# Editing a nanobody against a YgjP-like metallopeptidase

The target was a YgjP-like metallopeptidase domain-containing protein from the Parcubacteria group.

Target sequence: MSKHYRAHKERARGYVKERVETLSAVYGFQYGRIAIRNTKRSWGSCSELGNLNFNYKIVFLPDSLAEYIIVHELCHLREFNHSTRFWKHVESIIPDWKERRRALKRLERLPARVLYCSKEN

Starting nanobody, numbered sequentially along its chain: QVQLVESVGGLVQPGDSLRLSCAASGPTSGILVMAWFRQVPGKEREFVSHILSTGYTNYADSVEGRFTISRDSAKRTVYLQMNTLAPEDTAAYYCAALLLSDSEYEDDDPYDSWGQGTLVTVSS

Modelled complex:
């Protein structure tokens, strides 16, 4: 386990937990566990059982981009695939989700050594 | 539109320090990243440093340990503290910003706004 990951893992857990709890209370999401990961290829995932996983590096992103990632994974509790219905769920919470997704992709192209992996959508 | 204005650079001696500033004006609430680049005439513009709105920073290998990027969030100003300057640091220094609300995107330029540049000369 990297020293950087160990140093920030618990801050990332608190950050994500607070936001997942707030969003879930407002929008009625039912989720399982929240796990913090150190992966090279993704910002987050949602299992078929409703377990949410987030890259610890999310705490270094601008809040608007982190919020987009969290909402994206929460919406998988309602729609497993990236269908039109999935994106309508995202849009109902974050009307400017397209702008946030584009900005995240641009940020991932910067010379920083933060995770640059972006899953489609 | 966000406008970026760099401070006046200067002529300094090797080993000296210099602090640059870049002030952002206009609709700045959507600024996600502020960065410094530099360019020697006849060469490509190169990354120096950036700071995300969360305070997370990165540096080019050539300046790490000598340069420090910081931010005054109250004024939307970014700074570049340049220590232990050497002749190879002589360049035009440019400030750049990546914005949430700007919908234009180009594959070879992720930044939405650029400053006019300021010259730093380190003499022997």
């Amino acid at each position: 386990m990297s020293k950087h990951y160990r140093a920030h893992k618990e801050r990332a857990r608190g950050y994500v937990k607070e936001r997942v709890e707030t969003l879930s209370a407002v929008y009625g999401f039912q989720y399982g566990r929240i796990a913090i990961r150190n992966t090279k290829r993704s910002w987050g995932s949602c299992s078929e059982l409703g377990n949410l996983n987030f890259n610890y590096k999310i705490v270094f992103l601008p809040d608007s981009l982190a919020e987009y990632i969290i909402v994206h994974e929460l919406c998988h509790l309602r729609e497993f695939n990236h269908s039109t219905r999935f994106w309508k769920h995202v849009e109902s919470i974050i009307p400017d989700w397209k702008e946030r997704r584009r900005a995240l992709k641009r940020l991932e192209r910067l010379p920083a050594r933060v995770l640059y992996c972006s899953k489609e959508n | 539109q966000v406008q970026l204005v760099e401070s006046v650079g200067g002529l300094v001696q090797p080993g000296d320090s210099l602090r640059l500033s870049c002030a952002a004006s206009g609709p700045t609430s959507g600024i996600l990243v502020m960065a410094w680049f530099r360019q020697v005439p006849g060469k490509e513009r190169e990354f120096v440093s950036h700071i995300l709105s969360t305070g997370y920073t990165n540096y080019a290998d050539s300046v790490e340990g000598r340069f420090t990027i910081s931010r005054d969030s109250a004024k939307r100003t970014v700074y570049l503290q340049m220590n232990t300057l050497a002749p190879e640091d002589t360049a035009a220094y440019y400030c750049a910003a990546l914005l949430l609300s700007d919908s234009e995107y180009e594959d070879d330029d992720p930044y939405d706004s650029w400053g006019q540049g300021t010259l730093v000369t380190v003499s022997s």

All structures and outcomes here came from computed predictions of the interface, with no affinity ever measured.

## The CDR loops against the target's helices and loops

Round 1 applied T54F + S103W to the starting template, and computed binding fell steeply. In CDR2, T54 had hydrogen-bonded to the backbone of target F60, while S103 in CDR3 had only grazed target R102. The variant could not be placed reliably, so its contacts were unknown. Phenylalanine lacks threonine's hydroxyl and needs much more room, which suggested a poor fit against the target backbone, although the bulky tryptophan may also have contributed.

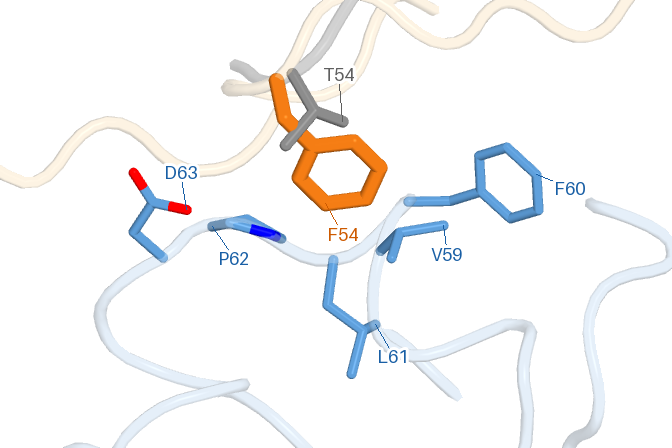
T54F laid onto the earlier design's pose near target F60, L61 and P62, with the old side chain gray, the new one orange and target residues blue. In every panel, a dashed line is a polar contact in that particular model; only those that persist from model to model count as bonds in the text.

Round 2, L32N + N58W, ranked far worse than the template. L32 in CDR1 had rested against target P62 and L65, and N58 in CDR2 against target A112. No trustworthy pose emerged afterward. A polar asparagine was plausibly a bad match for nonpolar proline and leucine, and tryptophan may have crowded the other site, but the two effects could not be separated.

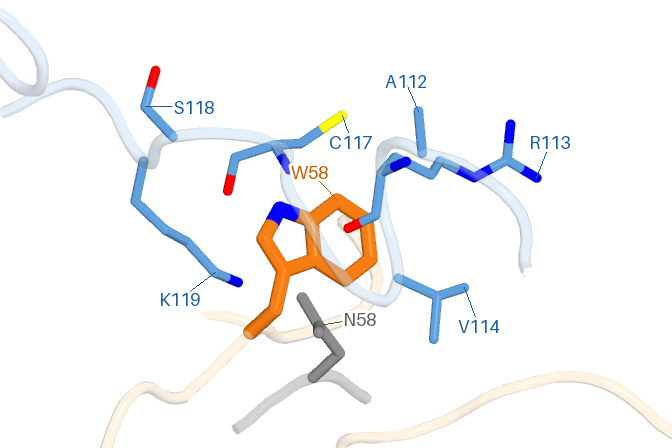
N58W beside target A112, R113 and V114.

In round 3, L98M + L99V left computed binding about level, and the template was kept. In CDR3, L98 had leaned on target R106 and L110; methionine kept the arginine and exchanged L110 for target L107. V99 lost the backbone hydrogen bond that L99 had made to target R106. Binder Y56 also let go of target V114, and binder Y105 of target R109. The interface apparently tolerated some rearrangement with both edited residues still hydrophobic.

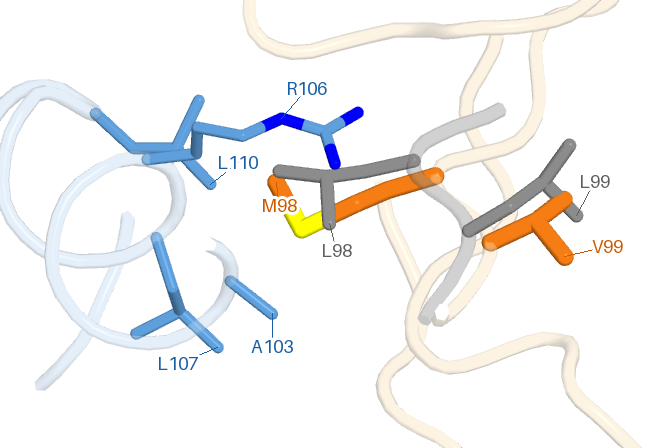
L98M + L99V with target A103, R106, L107 and L110.

With L52F + T54R in round 4, computed binding went down sharply. L52 in CDR2 had lightly brushed target F60, P62 and L107, close to the hydrogen bond made by binder T54. The new complex was too uncertain to read. Both edits added bulk, and this second large residue at position 54 hinted that space there was tight.

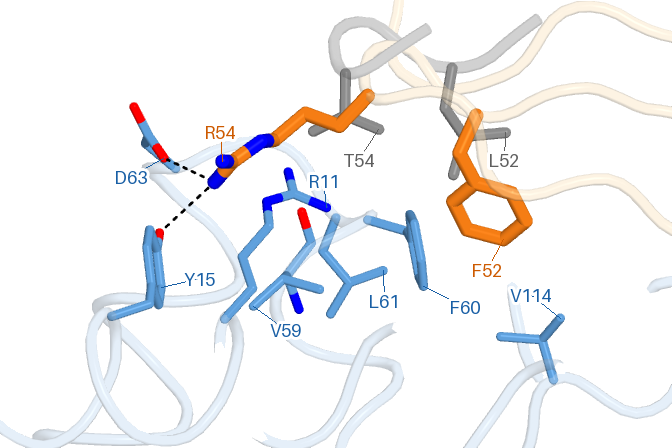
L52F + T54R near target V59, F60, L61 and D63.

Round 5 paired V33A + L99F and ranked much worse. V33 in CDR1 had sat against target L110, whereas L99 had bonded to target R106 through its backbone. The variant had no dependable placement. Trimming valine to alanine may have left a gap in the hydrophobic packing, though this round alone could not clear the phenylalanine.

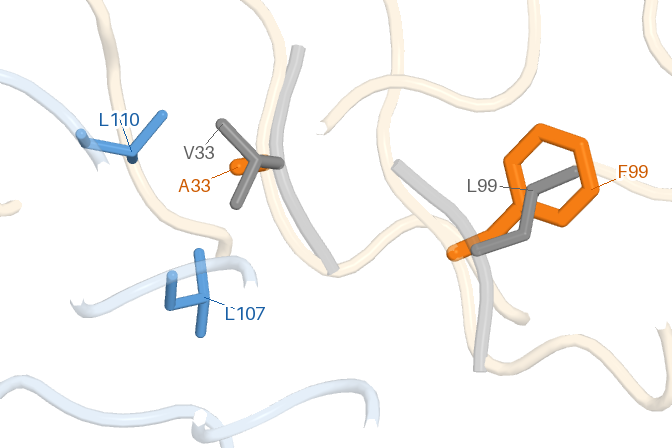
V33A + L99F with target L107 and L110.

Round 6 introduced L100S + D108G, and computed binding dropped a long way. In CDR3, L100 had lain against target E99 and R100, while D108 had scarcely reached target R109. No convincing pose remained. Charged residues have carbon-rich stems that a leucine can cover, and serine was probably too short and polar for that job. The glycine might also have loosened the loop.

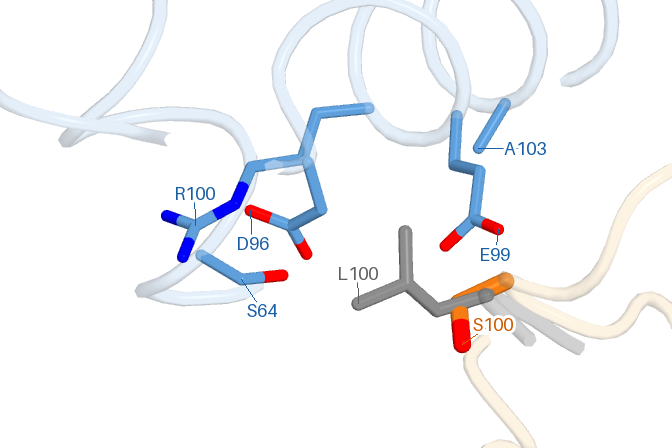
L100S among target S64, D96, E99, R100 and A103.

## CDR2 and CDR3 along the target's C-terminal stretch

The round 7 variant, N58Q + S103E, ranked worse. Q58 retained the contact with target A112 and extended to V114, and position 103 went from a faint touch on target R102 to a backbone hydrogen bond. Meanwhile binder Y56 lost target V114, and binder Y105 stopped packing against target R109. Similar losses had been harmless in round 3, so the contacts did not readily explain the decline.

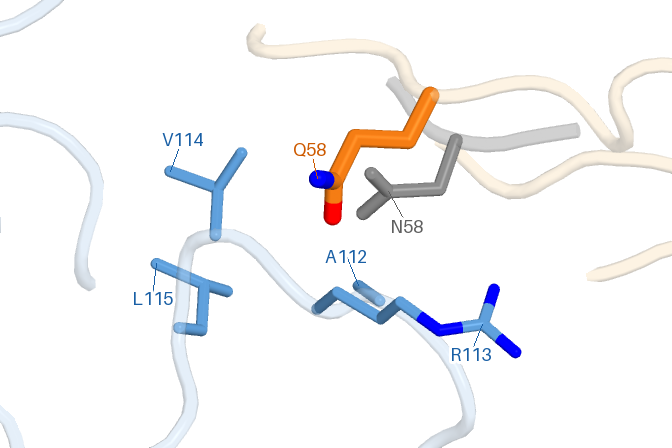
N58Q alongside target A112, R113, V114 and L115.

Round 8 tried Y56H + L100Q, which sent computed binding far down. Y56 in CDR2 had spanned target F60 and V114, but the smaller histidine reached only F60. Q100 gave up leucine's packing against target E99 and R100 for hydrogen bonds to target S64 and D96. Elsewhere, binder L52 gained target L115 and binder Y105 lost target R109. New hydrogen bonds must compete with water, so these may have been poor compensation for the lost packing.

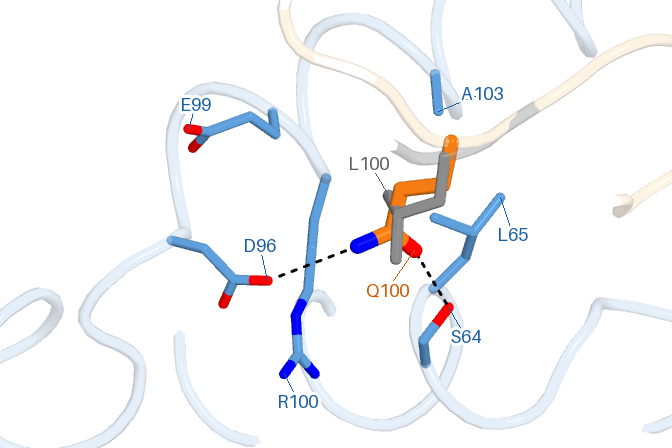
L100Q surrounded by target S64, D96, E99 and R100.

Round 9 tried D107G + Y111F, and computed binding went up. Both CDR3 positions kept their roles: G107 still made a backbone hydrogen bond to target R109, and F111 still lay against target L110. Binder D108 gained its own backbone bond to target R109 as binder Y105 released it, and binder L98 shifted from target L110 to L107. Glycine may have let the loop settle, and a ring without a hydroxyl may have suited the nonpolar leucine. Neither edit was tested alone, and both entered the template.

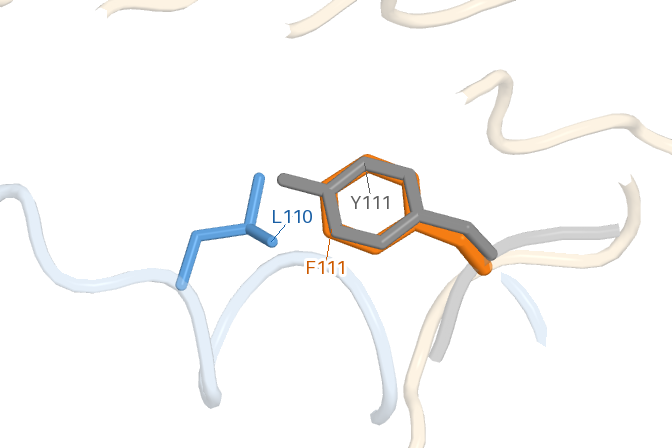
Y111F next to target L110.

Against this updated template, round 10's N58V + L100K ranked far worse. N58 had touched target A112 and L100 had covered target E99 and R100, but the variant's position could not be established. Lysine offers a long carbon chain, yet it would have brought a positive charge near the target arginine. Together with the serine and glutamine variants, this suggested that position 100 favored a nonpolar side chain.

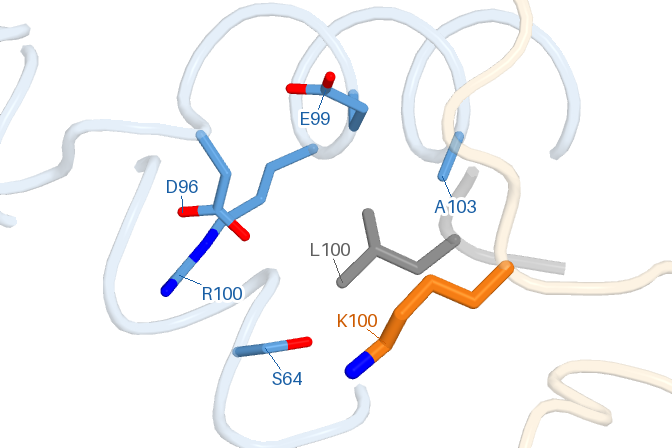
L100K near target D96, E99, R100 and A103.

## Around target F60 and P62, and across to R106

In round 11, L32E + G107S lowered computed binding greatly. The template had L32 against target P62 and L65, and the backbone of G107 bonded to target R109; the variant yielded no reliable structure of the complex. As with asparagine earlier, glutamate probably paid a price for putting a water-loving group on a hydrophobic patch. Serine could also have restricted the backbone at 107.

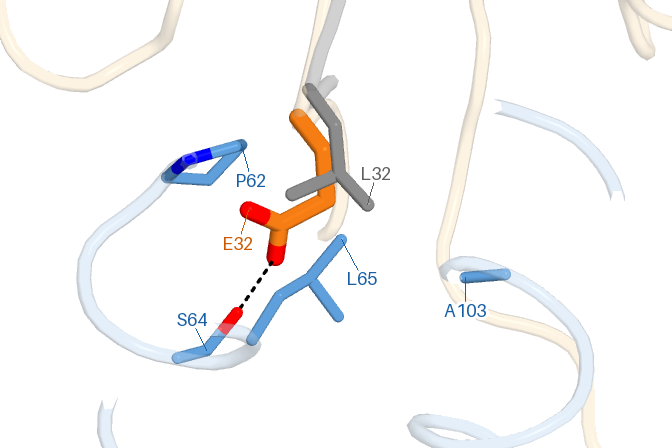
L32E facing target P62, S64 and L65.

Round 12 combined Y56V + S103W and ranked far below the template. Y56 had by now been lying across target F60, V114 and L115, while S103 hardly met target R102. The new contacts could not be assigned with confidence. Valine seemed too short to replace that broad aromatic surface, but S103W had now appeared in two steep declines and remained a suspect.

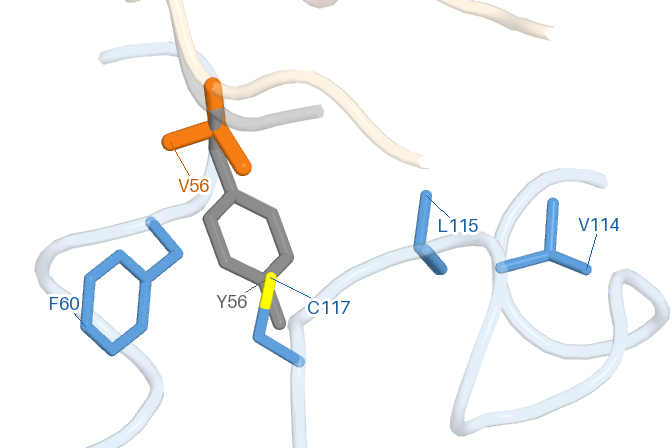
Y56V with target F60, V114, L115 and C117.

After L99F + Y105R in round 13, the ranking was essentially unchanged, and neither edit was kept. F99 lost the backbone bond to target R106 and found no lasting partner. R105 packed against that arginine, which Y105 had only skimmed, bringing two positive charges together. Binder S101 gained a backbone bond to target R102, while binder G107 and P110 lost theirs to target R109 and R106. The tolerance of L99F here pointed toward V33A as the likelier problem in round 5, although the templates differed.

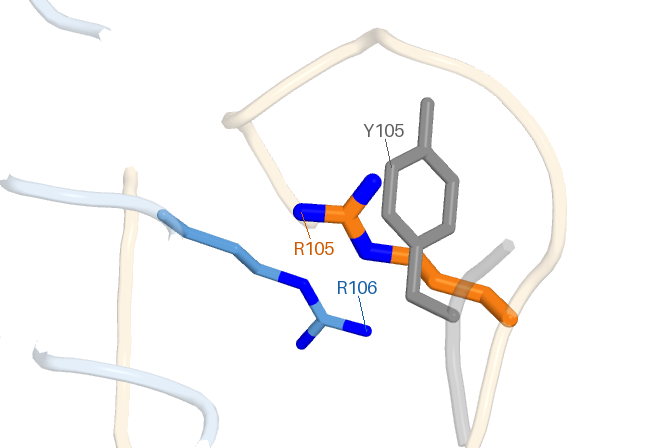
Y105R beside target R106.

Round 14 made the edits T54S + S101T and ranked better. Like threonine, S54 packed against target F60 and hydrogen-bonded to its backbone. T101 in CDR3 stayed in glancing contact with target E99 and R102 and now brushed R106 as well. A close approach between two negative charges, binder D102 and target E99, disappeared. That relief may have helped, though it could not be traced to either edit, and the pair was carried into the template.

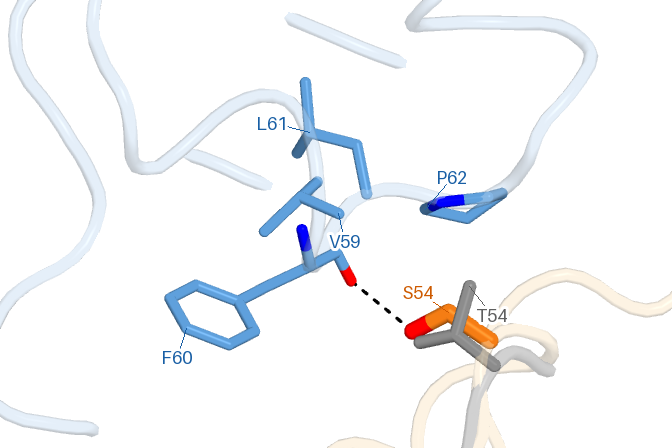
T54S against target V59, F60, L61 and P62.

## CDR2 and the target loops on either side

Round 15, M34V + N58E, made little difference to computed binding and was not adopted. Neither methionine nor valine at CDR1 position 34 contacted the target consistently. E58 preserved asparagine's contact with target A112 and added V114, as glutamine had done. Once again, a longer reach from this position came with no better ranking.

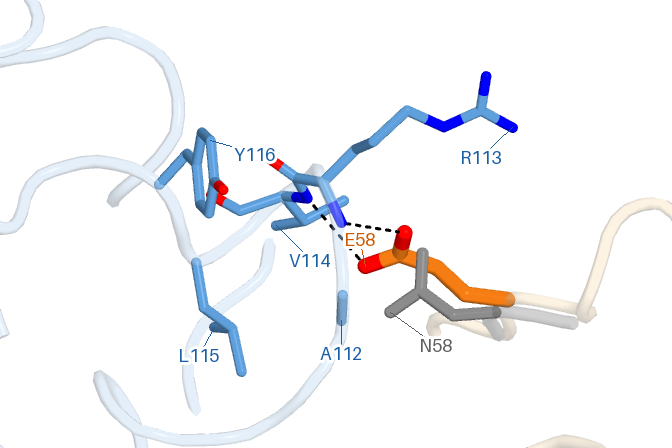
N58E near target A112, R113 and V114.

With S53E + D102L in round 16, computed binding went down. S53 had only just reached target P62; glutamate packed against it and bonded to the backbone of target D63, but also came close to that residue's negative charge. In CDR3, D102 had packed against target E99 and made a backbone bond to target R102, whereas leucine held no stable contact. Binder S103 also lost its backbone bond to target R102, though binder Y105 gained packing on target R106. Charge repulsion, a looser CDR3 or both could have been responsible.

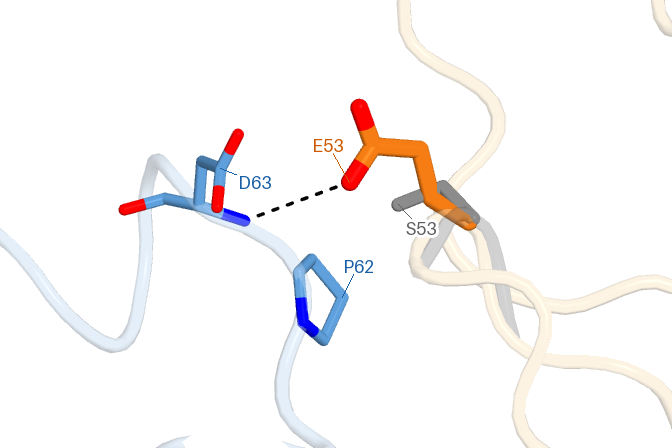
S53E with target P62 and D63.

Round 17 brought L32I + S54D, and the design ranked much worse. L32 had fitted against target P62 and L65, and S54 against target F60; no credible pose was found for their replacements. Aspartate ordinarily cannot donate a side-chain hydrogen bond as serine and threonine can, which may have mattered beside the target backbone. Isoleucine is still hydrophobic, but it branches nearer the main chain and might have fitted less well.

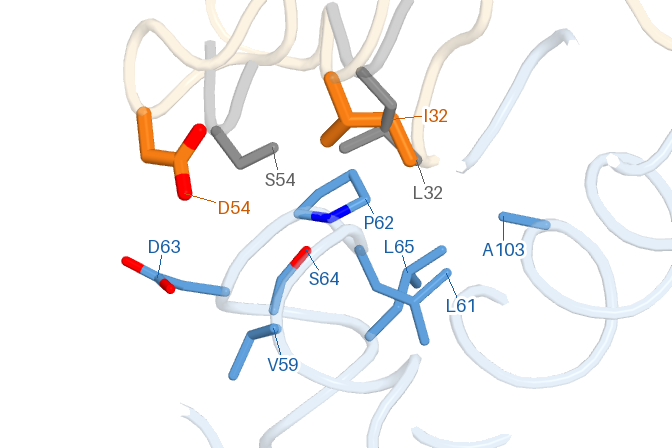
L32I + S54D around target L61, P62, D63 and L65.

In round 18, T57I + N58E ranked about even with the template, which stayed in place. Position 57 had no persistent target contact before or after. E58 again added target V114 to the existing A112 contact, and this time also hydrogen-bonded to the backbone of target R113. The site appeared to accept glutamate without rewarding it.

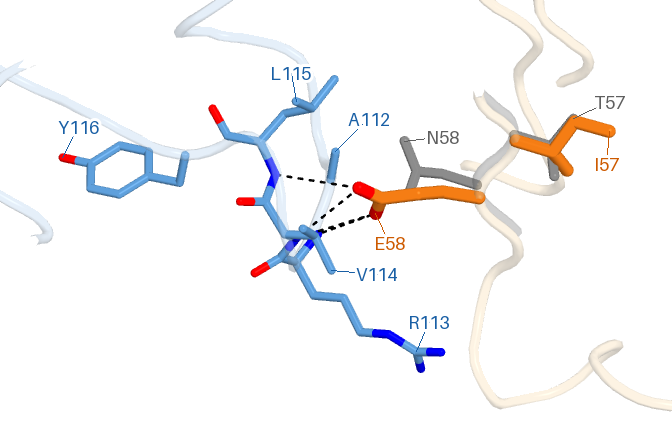
T57I + N58E alongside target A112, R113, V114 and L115.

## The interface as a whole

The best design was the template from round 14, carrying T54S + S101T + D107G + Y111F. It ranked far better than the start, and its interface was predicted with confidence.

Final sequence: QVQLVESVGGLVQPGDSLRLSCAASGPTSGILVMAWFRQVPGKEREFVSHILSSGYTNYADSVEGRFTISRDSAKRTVYLQMNTLAPEDTAAYYCAALLLTDSEYEGDDPFDSWGQGTLVTVSS

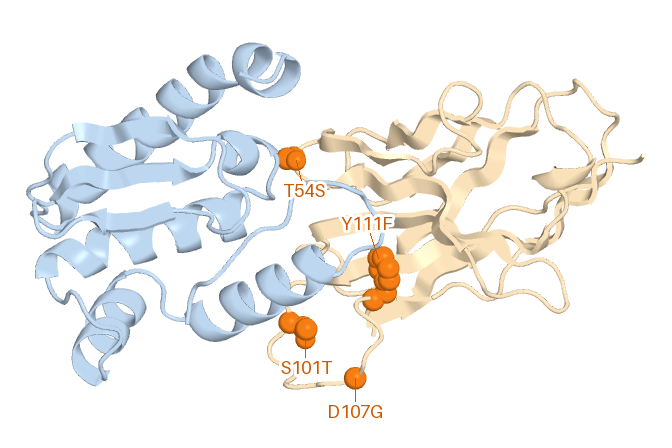
The whole final complex, with the target pale blue, the binder pale orange and side chains that differ from the start as orange spheres.

The predictions favored a binder that covered the target's nonpolar patches with hydrophobic side chains. Binder L32 sat on target P62 and L65, the aromatic Y56 on target F60, and L100 on target E99 and R100. Binder V33, L98 and F111 together covered target L107 and L110. At position 54, a small hydroxyl-bearing residue suited the backbone of target F60.

The target's arginines anchored most of the polar contacts. Target R106 formed a salt bridge with binder D112 and bonded to the backbones of binder L99 and P110. Target R102 and R109 also engaged the CDR3 backbone, and target R113 paired with D61 in the binder's framework.

Because every edit came paired, the cautions remained inferences. The predictions disfavored designs with polar or charged residues at binder positions 32 or 100, bulk or charge at 54, smaller side chains at 33 or 56, or tryptophan at 103, and extra contacts from 58 brought no evident gain. They favored keeping the hydrophobic cover and the backbone hydrogen bonds, with modest adjustments around them and no acidic side chain pressed against target D63 or E99's charge.